# A helical minibinder against a YdhG-like domain-containing protein

The starting design is a 76-residue minibinder that lays its second helix across the strands and adjoining loops of a YdhG-like domain-containing protein. All structures and binding outcomes here come from computation, not measurement.

Target: MSYPTDPRVDDYIDALPQWQREICRAVRDLVHEADPDVVETIKRTNRPYFVLDGNVCALLAAKTHVNVFLYDGAMVPDPEGIITAGHDNKTARTVAFRRDEPINAPALVAMFRQIIANNRAGGWRKLKRDAASG

Starting design: SEEERDEELYKIFKDWALKKGLKEEYVEEFVMGAFMYFEDEYEDAESENLPSLAREALEKGKISIKDILKEYLKEQ

In the middle of helix 2, binder Met32 rests against target Arg47, Tyr49 and Phe69, and binder Met36 against target Phe69, Tyr71 and Ala92. Around them, acidic binder residues form salt bridges with the target: Asp6 and Glu39 with Arg44, Glu25 with Lys63, Glu28 with Arg47, Glu41 with Lys90, Glu43 and Asp44 with Arg125, and Glu71 with Arg98.

## Helix 2 across the target's strands

The first mutant, Met36Ser/Glu39Tyr/Glu41Leu, has a negative predicted effect. Serine offers less nonpolar surface to target Phe69, Tyr71 and Ala92, and the charges that paired with target Arg44 and Lys90 are gone. Any of these losses could matter, but the mutant cannot be placed reliably, so its contacts are unknown.

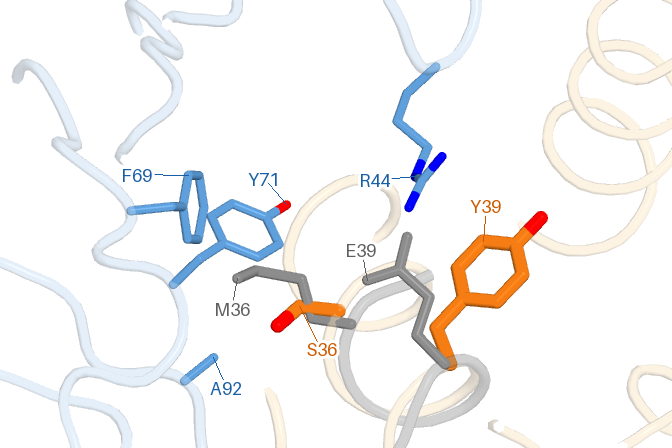
Met36Ser and Glu39Tyr near target Arg44, Phe69 and Tyr71, with old side chains gray, new ones orange and target residues blue. Dashes in these pictures mark polar contacts in a single prediction; the text goes by what most predictions agree on, which may be fewer bonds.

For Glu29Ala/Glu39Ala/Glu71His, the predicted effect is strongly negative. Binder Glu29 lay against target Leu60 and hydrogen-bonded to His65 and Asn67, while the other two glutamates paired with target Arg44 and Arg98. No dependable complex emerges, perhaps because three separate attachments change together.

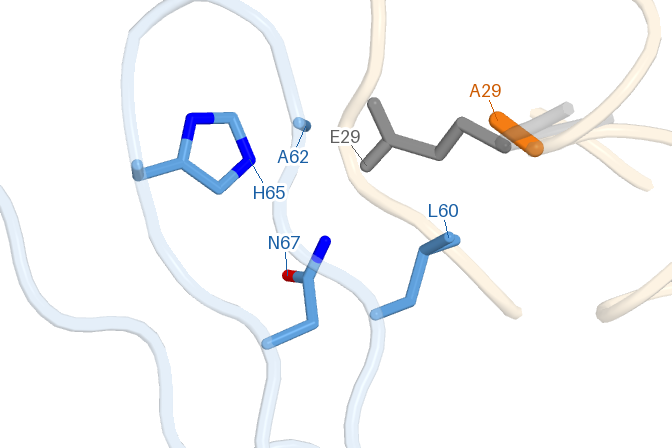
Glu29Ala beside target Leu60, His65 and Asn67.

Glu28Trp/Met32Glu/Glu43Gln comes out negative in the prediction. It removes the acids facing target Arg47 and Arg125 and puts a carboxylate where methionine met target Tyr49 and Phe69. Burying that charge could be costly, though the mutant's position is uncertain.

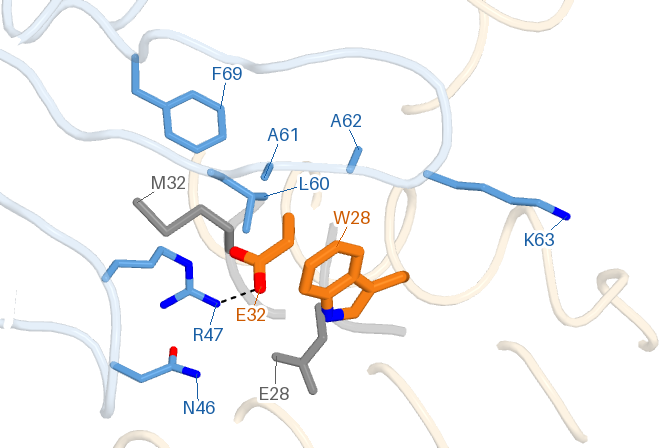
Met32Glu and Glu28Trp near target Arg47, Leu60 and Phe69.

## The loops around target Arg44, Lys63 and Lys90

With Phe35Tyr/Asp40Gly, the predicted effect is neutral, and the starting design remains the working design. The tyrosine keeps phenylalanine's contact with target Arg44 and adds a hydrogen bond. Glycine gives up aspartate's hold on target Lys90 and Thr91, while binder Tyr10 leaves target Thr45 and binder Glu28 loses a backbone hydrogen bond to target Arg47. Gain and losses may cancel.

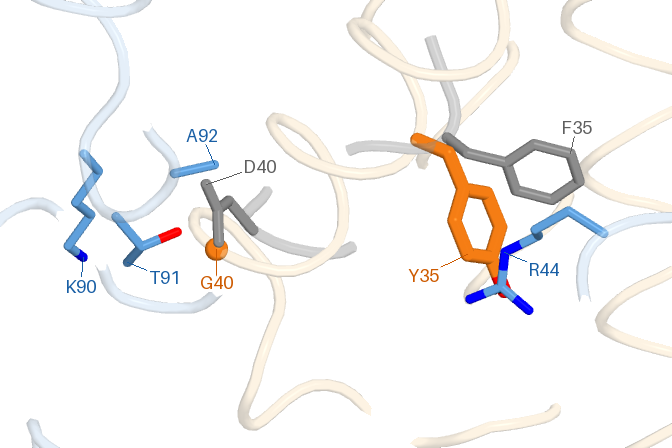
Asp40Gly and Phe35Tyr with target Arg44, Lys90 and Thr91.

Asp6Glu/Tyr26Phe/Glu39Asp/Asn49Asp is also predicted to be neutral and is not kept. Binder positions 6 and 39 both retain salt bridges to target Arg44, although the shorter Asp39 loses the hydrogen bond to target Tyr71. The other two new residues make no lasting contact. The flexible arginine seems to accept either length of acid.

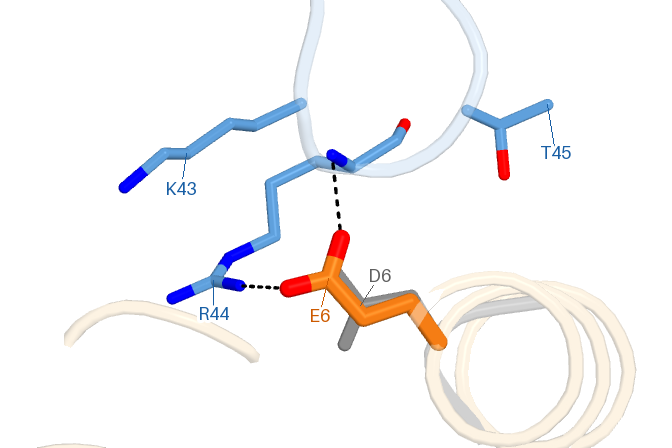
Asp6Glu beside target Lys43, Arg44 and Thr45.

The prediction for Glu25Pro/Glu29Lys/Met32Ala/Glu75Met is strongly negative. The acid paired with target Lys63 disappears, the charge beside target His65 and Asn67 reverses, and most of the side chain touching target Tyr49 and Phe69 is cut away. Binder Glu75 had no stable partner. The complex is poorly defined, plausibly because so much of helix 2's contact face changes.

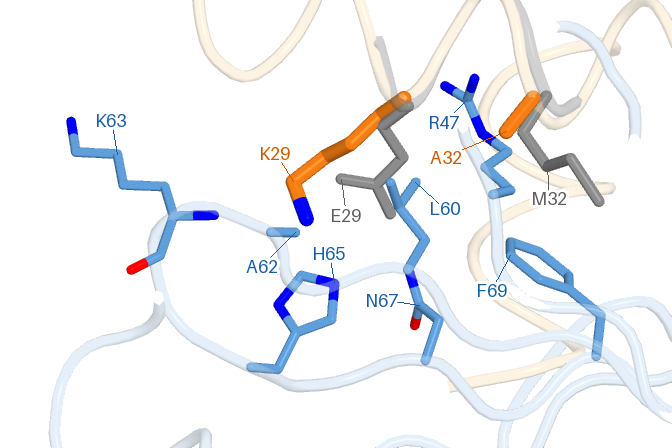
Met32Ala and Glu29Lys, overlaid on the earlier design's pose, near target Arg47, Leu60, His65 and Phe69.

Glu7Asp/Asp40Leu/Glu75Gln has a negative predicted effect. Of the original residues, only binder Asp40 was closely engaged, and leucine cannot reproduce its hydrogen bonds to target Thr91. Since glycine was tolerated there in another combination, leucine's nonpolar bulk may matter more than the missing bonds, but there is no trustworthy placement to check.

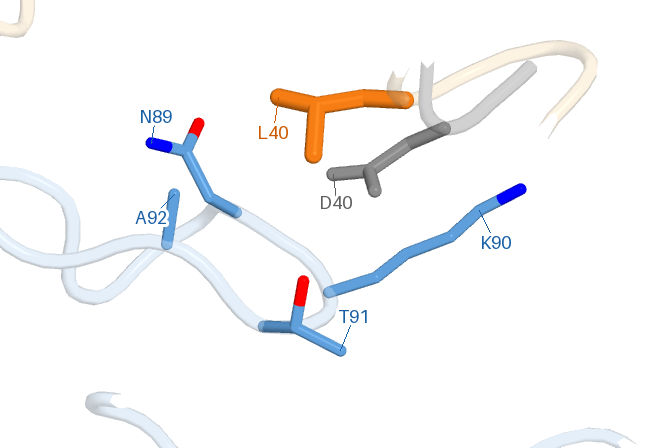
Asp40Leu at the target loop from Asn89 to Ala92.

## The middle of helix 2 and the loop beyond it

For Val31Ile/Glu43Pro, the predicted effect is positive, and this becomes the working design. Isoleucine, like valine, only grazes target Arg47. Proline gives up the salt bridge to target Arg125, while binder Asp6 gains a backbone hydrogen bond to target Thr45. The direct contacts do not explain the gain; proline may stiffen the binder's loop.

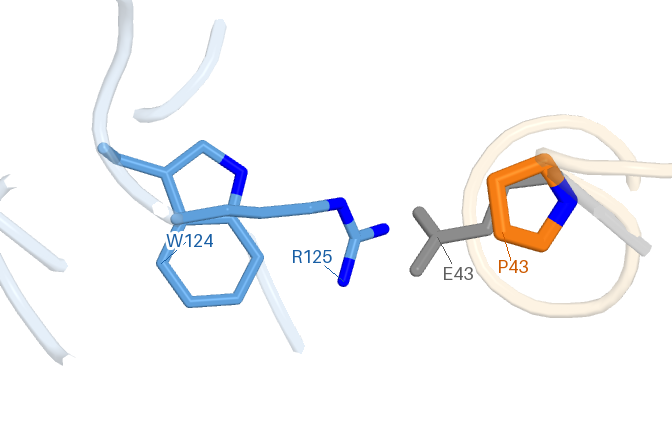
Glu43Pro beside target Trp124 and Arg125.

Glu7Leu/Met36Leu/Glu75Asn/Gln76Glu has a strongly positive predicted effect, and all four substitutions are carried forward. Binder Leu36 meets target Phe69, Tyr71 and Ala92 as methionine did, and binder Asp40 gains a hydrogen bond to the backbone of target Lys90. Position 7 still only skims target Thr45, position 75 loses a salt bridge it had acquired with target Arg98, and position 76 stays free. The less flexible Leu36 may fill its site at a lower entropic cost, but its share is not isolated.

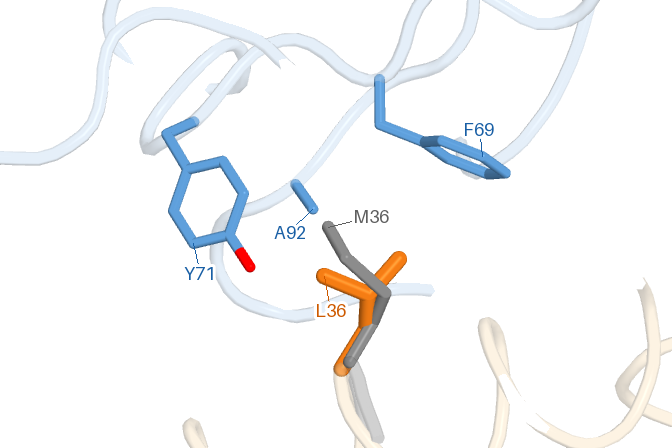
Met36Leu among target Phe69, Tyr71 and Ala92.

Next, Glu29Gly/Ile31Trp/Leu36Met/Asp44Tyr is strongly negative in the prediction. Glycine removes the side chain facing target Leu60, His65 and Asn67 and may loosen the helix. Tryptophan adds bulk near target Arg47, position 36 reverts, and binder Asp44 had no persistent contact left to lose. Without a well-defined complex, the cause stays open.

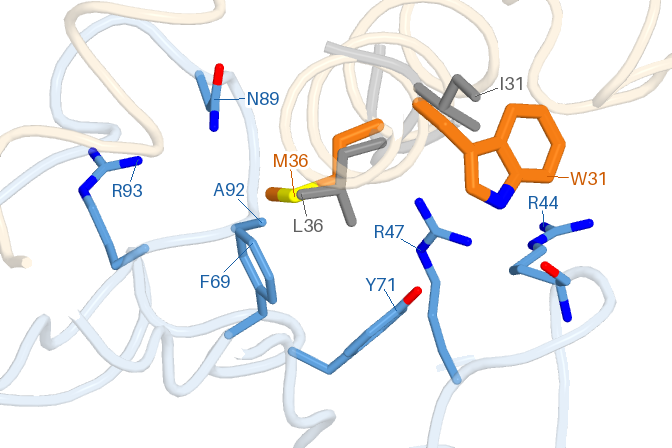
Leu36Met and Ile31Trp, overlaid on the earlier design's pose, near target Arg47, Phe69 and Tyr71.

## Helices 1 and 2, from target Thr45 to Tyr71

The predicted effect of Tyr10Ala/Ser47Ala/Leu69Met is negative. Binder Tyr10 leaned on target Thr45, which alanine hardly reaches, although binder Leu7 now settles against it. The other two positions stay off the target. The lost ring is a plausible cause, though changes within the binder's fold could contribute.

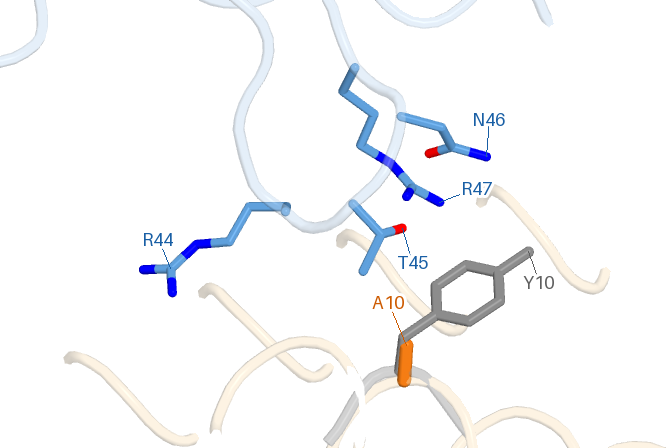
Tyr10Ala beside target Arg44, Thr45, Asn46 and Arg47.

Glu29Met/Met32Leu/Leu36Tyr/Glu41Gln gives a strongly negative predicted effect. It reshapes three successive helical turns over target Leu60, Phe69 and Tyr71 and removes the charge paired with target Lys90. No reliable arrangement results, suggesting that shape matters here as well as hydrophobicity.

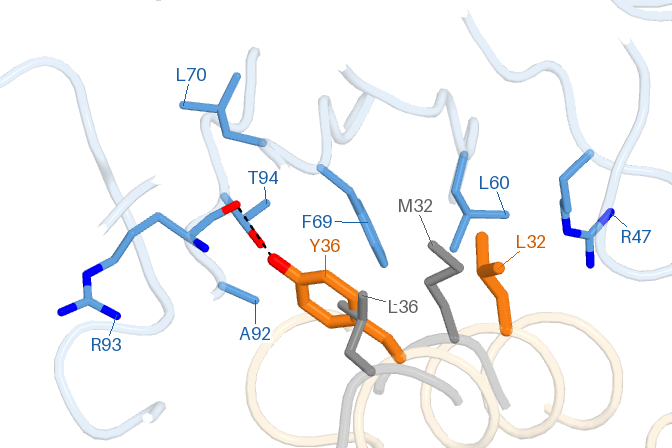
Met32Leu and Leu36Tyr near target Arg47, Leu60, Phe69 and Ala92.

With Tyr26Phe/Ile31Val/Glu39Asp/Glu76Gln, the prediction is essentially unchanged, and the working design stays. Binder Asp39 again holds target Arg44 while letting go of Tyr71, and the other positions make little or no contact. The charge at position 39 appears more important than its reach.

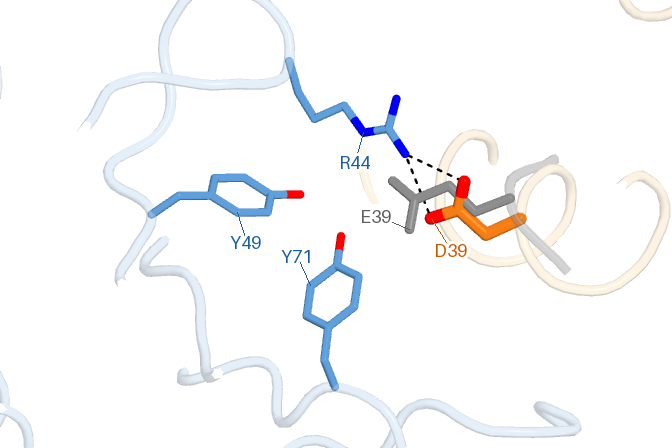
Glu39Asp with target Arg44, Tyr49 and Tyr71.

For Leu7Asn/Glu25Met/Phe35Glu, the predicted effect is strongly negative. Binder Asn7 gains a hydrogen bond to target Thr45, and binder Glu35, still against target Arg44, gains a salt bridge to Arg47. However, binder Met25 touches target Lys63 without pairing with its charge, and binder Met32 and Glu39 lose their packing against target Tyr49 and Tyr71, respectively. The new polar contacts apparently cannot make up for this.

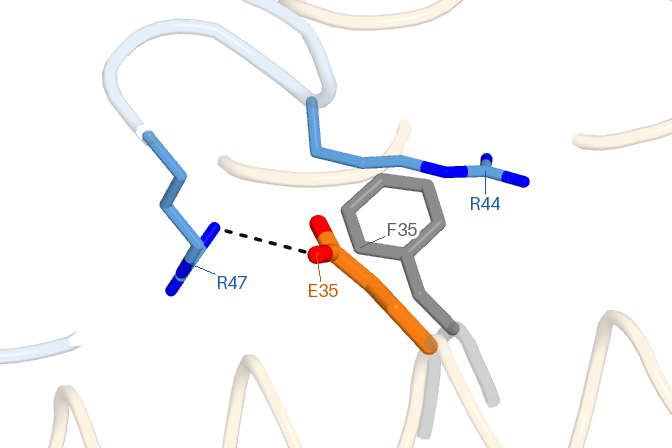
Phe35Glu beside target Arg44 and Arg47.

## Target Leu60 and the surface facing helix 4

Glu29Leu/Tyr37Ala/Phe38Leu has a positive predicted effect and becomes the working design. Binder Leu29 stays against target Leu60 without the hydrogen bonds to His65 and Asn67, so those bonds appear dispensable. Positions 37 and 38 have no regular target partner, yet binder Tyr72 gains contact with target Ala85, perhaps because smaller side chains let helix 4 shift. Binder Arg5 also no longer sits near the like charge of target Arg44, while binder Glu41 loses its salt bridge to target Lys90.

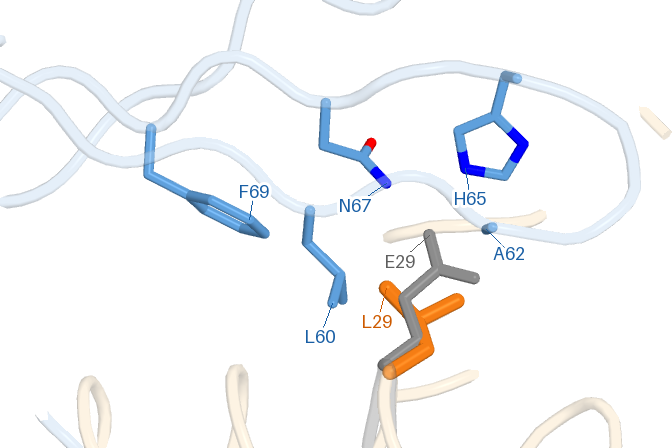
Glu29Leu near target Leu60, His65, Asn67 and Phe69.

The prediction for Leu29Phe/Pro43Leu/Tyr72Phe is strongly negative. Binder Phe29 reaches target Asn67 as well as Leu60, and position 43 trades proline's contact with target Trp124 for Arg125 and Lys128. Binder Tyr72 lay against target Phe69, Ala85 and Thr94 and hydrogen-bonded to Asn89; phenylalanine keeps none of this. Binder Arg5 also returns toward target Arg44. The hydroxyl may anchor the ring, though the other substitutions could also displace it.

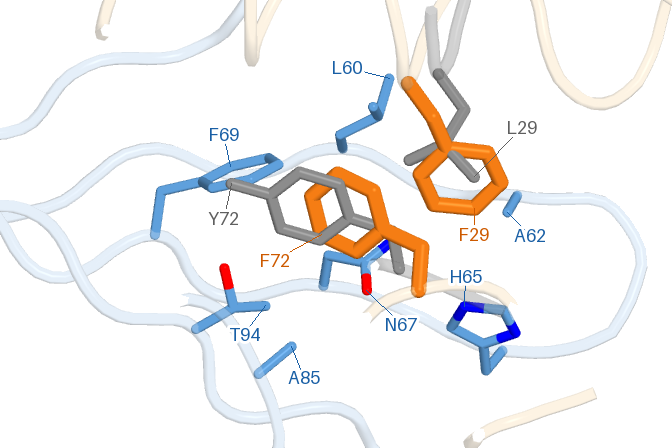
Tyr72Phe and Leu29Phe with target Leu60, Asn67, Phe69, Ala85 and Thr94.

Phe35Glu/Tyr72Met likewise has a strongly negative predicted effect. Of tyrosine's partners, methionine retains only target Phe69. Binder Glu35 again pairs with target Arg47, and binder Glu39 loses both its packing and its hydrogen bond with target Tyr71. Either missing aromatic ring could be responsible.

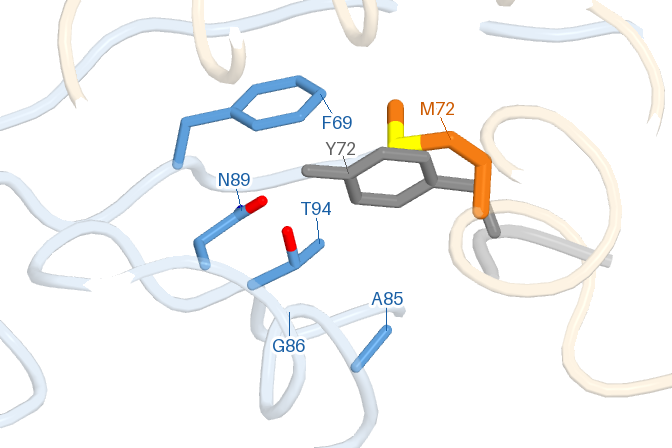
Tyr72Met among target Phe69, Ala85, Asn89 and Thr94.

## The whole interface

The best design combines Glu7Leu/Glu29Leu/Val31Ile/Met36Leu/Tyr37Ala/Phe38Leu/Glu43Pro/Glu75Asn/Gln76Glu. Against the start, the predicted effect is strongly positive, and the interface is modelled with confidence.

Final design: SEEERDLELYKIFKDWALKKGLKEEYVELFIMGAFLALEDEYPDAESENLPSLAREALEKGKISIKDILKEYLKNE

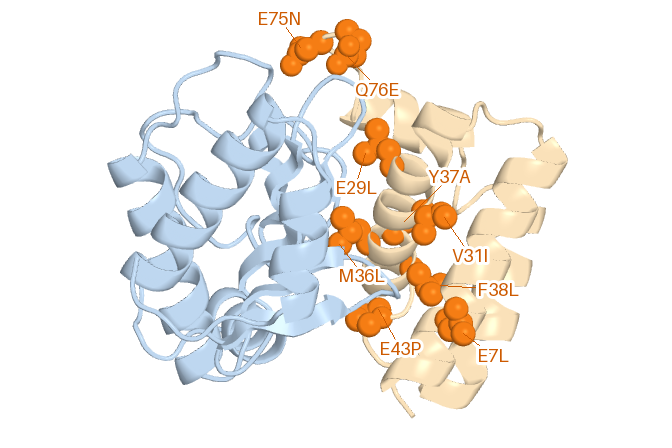
The final complex, with the target pale blue, the binder pale orange and side chains that differ from the start as orange spheres.

The predictions favor a nonpolar stripe on binder helix 2: Leu29 on target Leu60, Met32 on target Arg47, Tyr49 and Phe69, and Leu36 on target Phe69, Tyr71 and Ala92. They favor aromatic binder residues alongside it, with Tyr10 at target Thr45, Phe35 or possibly tyrosine at target Arg44, and Tyr72 reaching target Ala85 and Asn89. Acids at binder positions 6, 25, 28 and 39 match target Arg44, Lys63 and Arg47, while binder Asp40 hydrogen-bonds to target Lys90 and Thr91 and binder Pro43 rests on target Trp124.

They disfavor glutamate at binder positions 32 or 35, loss of Tyr10 or Tyr72, leucine at position 40, and very small or aromatic replacements in the stripe. Because the substitutions always come in groups, each preference is an inference. Overall, the predictions favor preserving a well-fitted nonpolar center over adding salt bridges at its expense.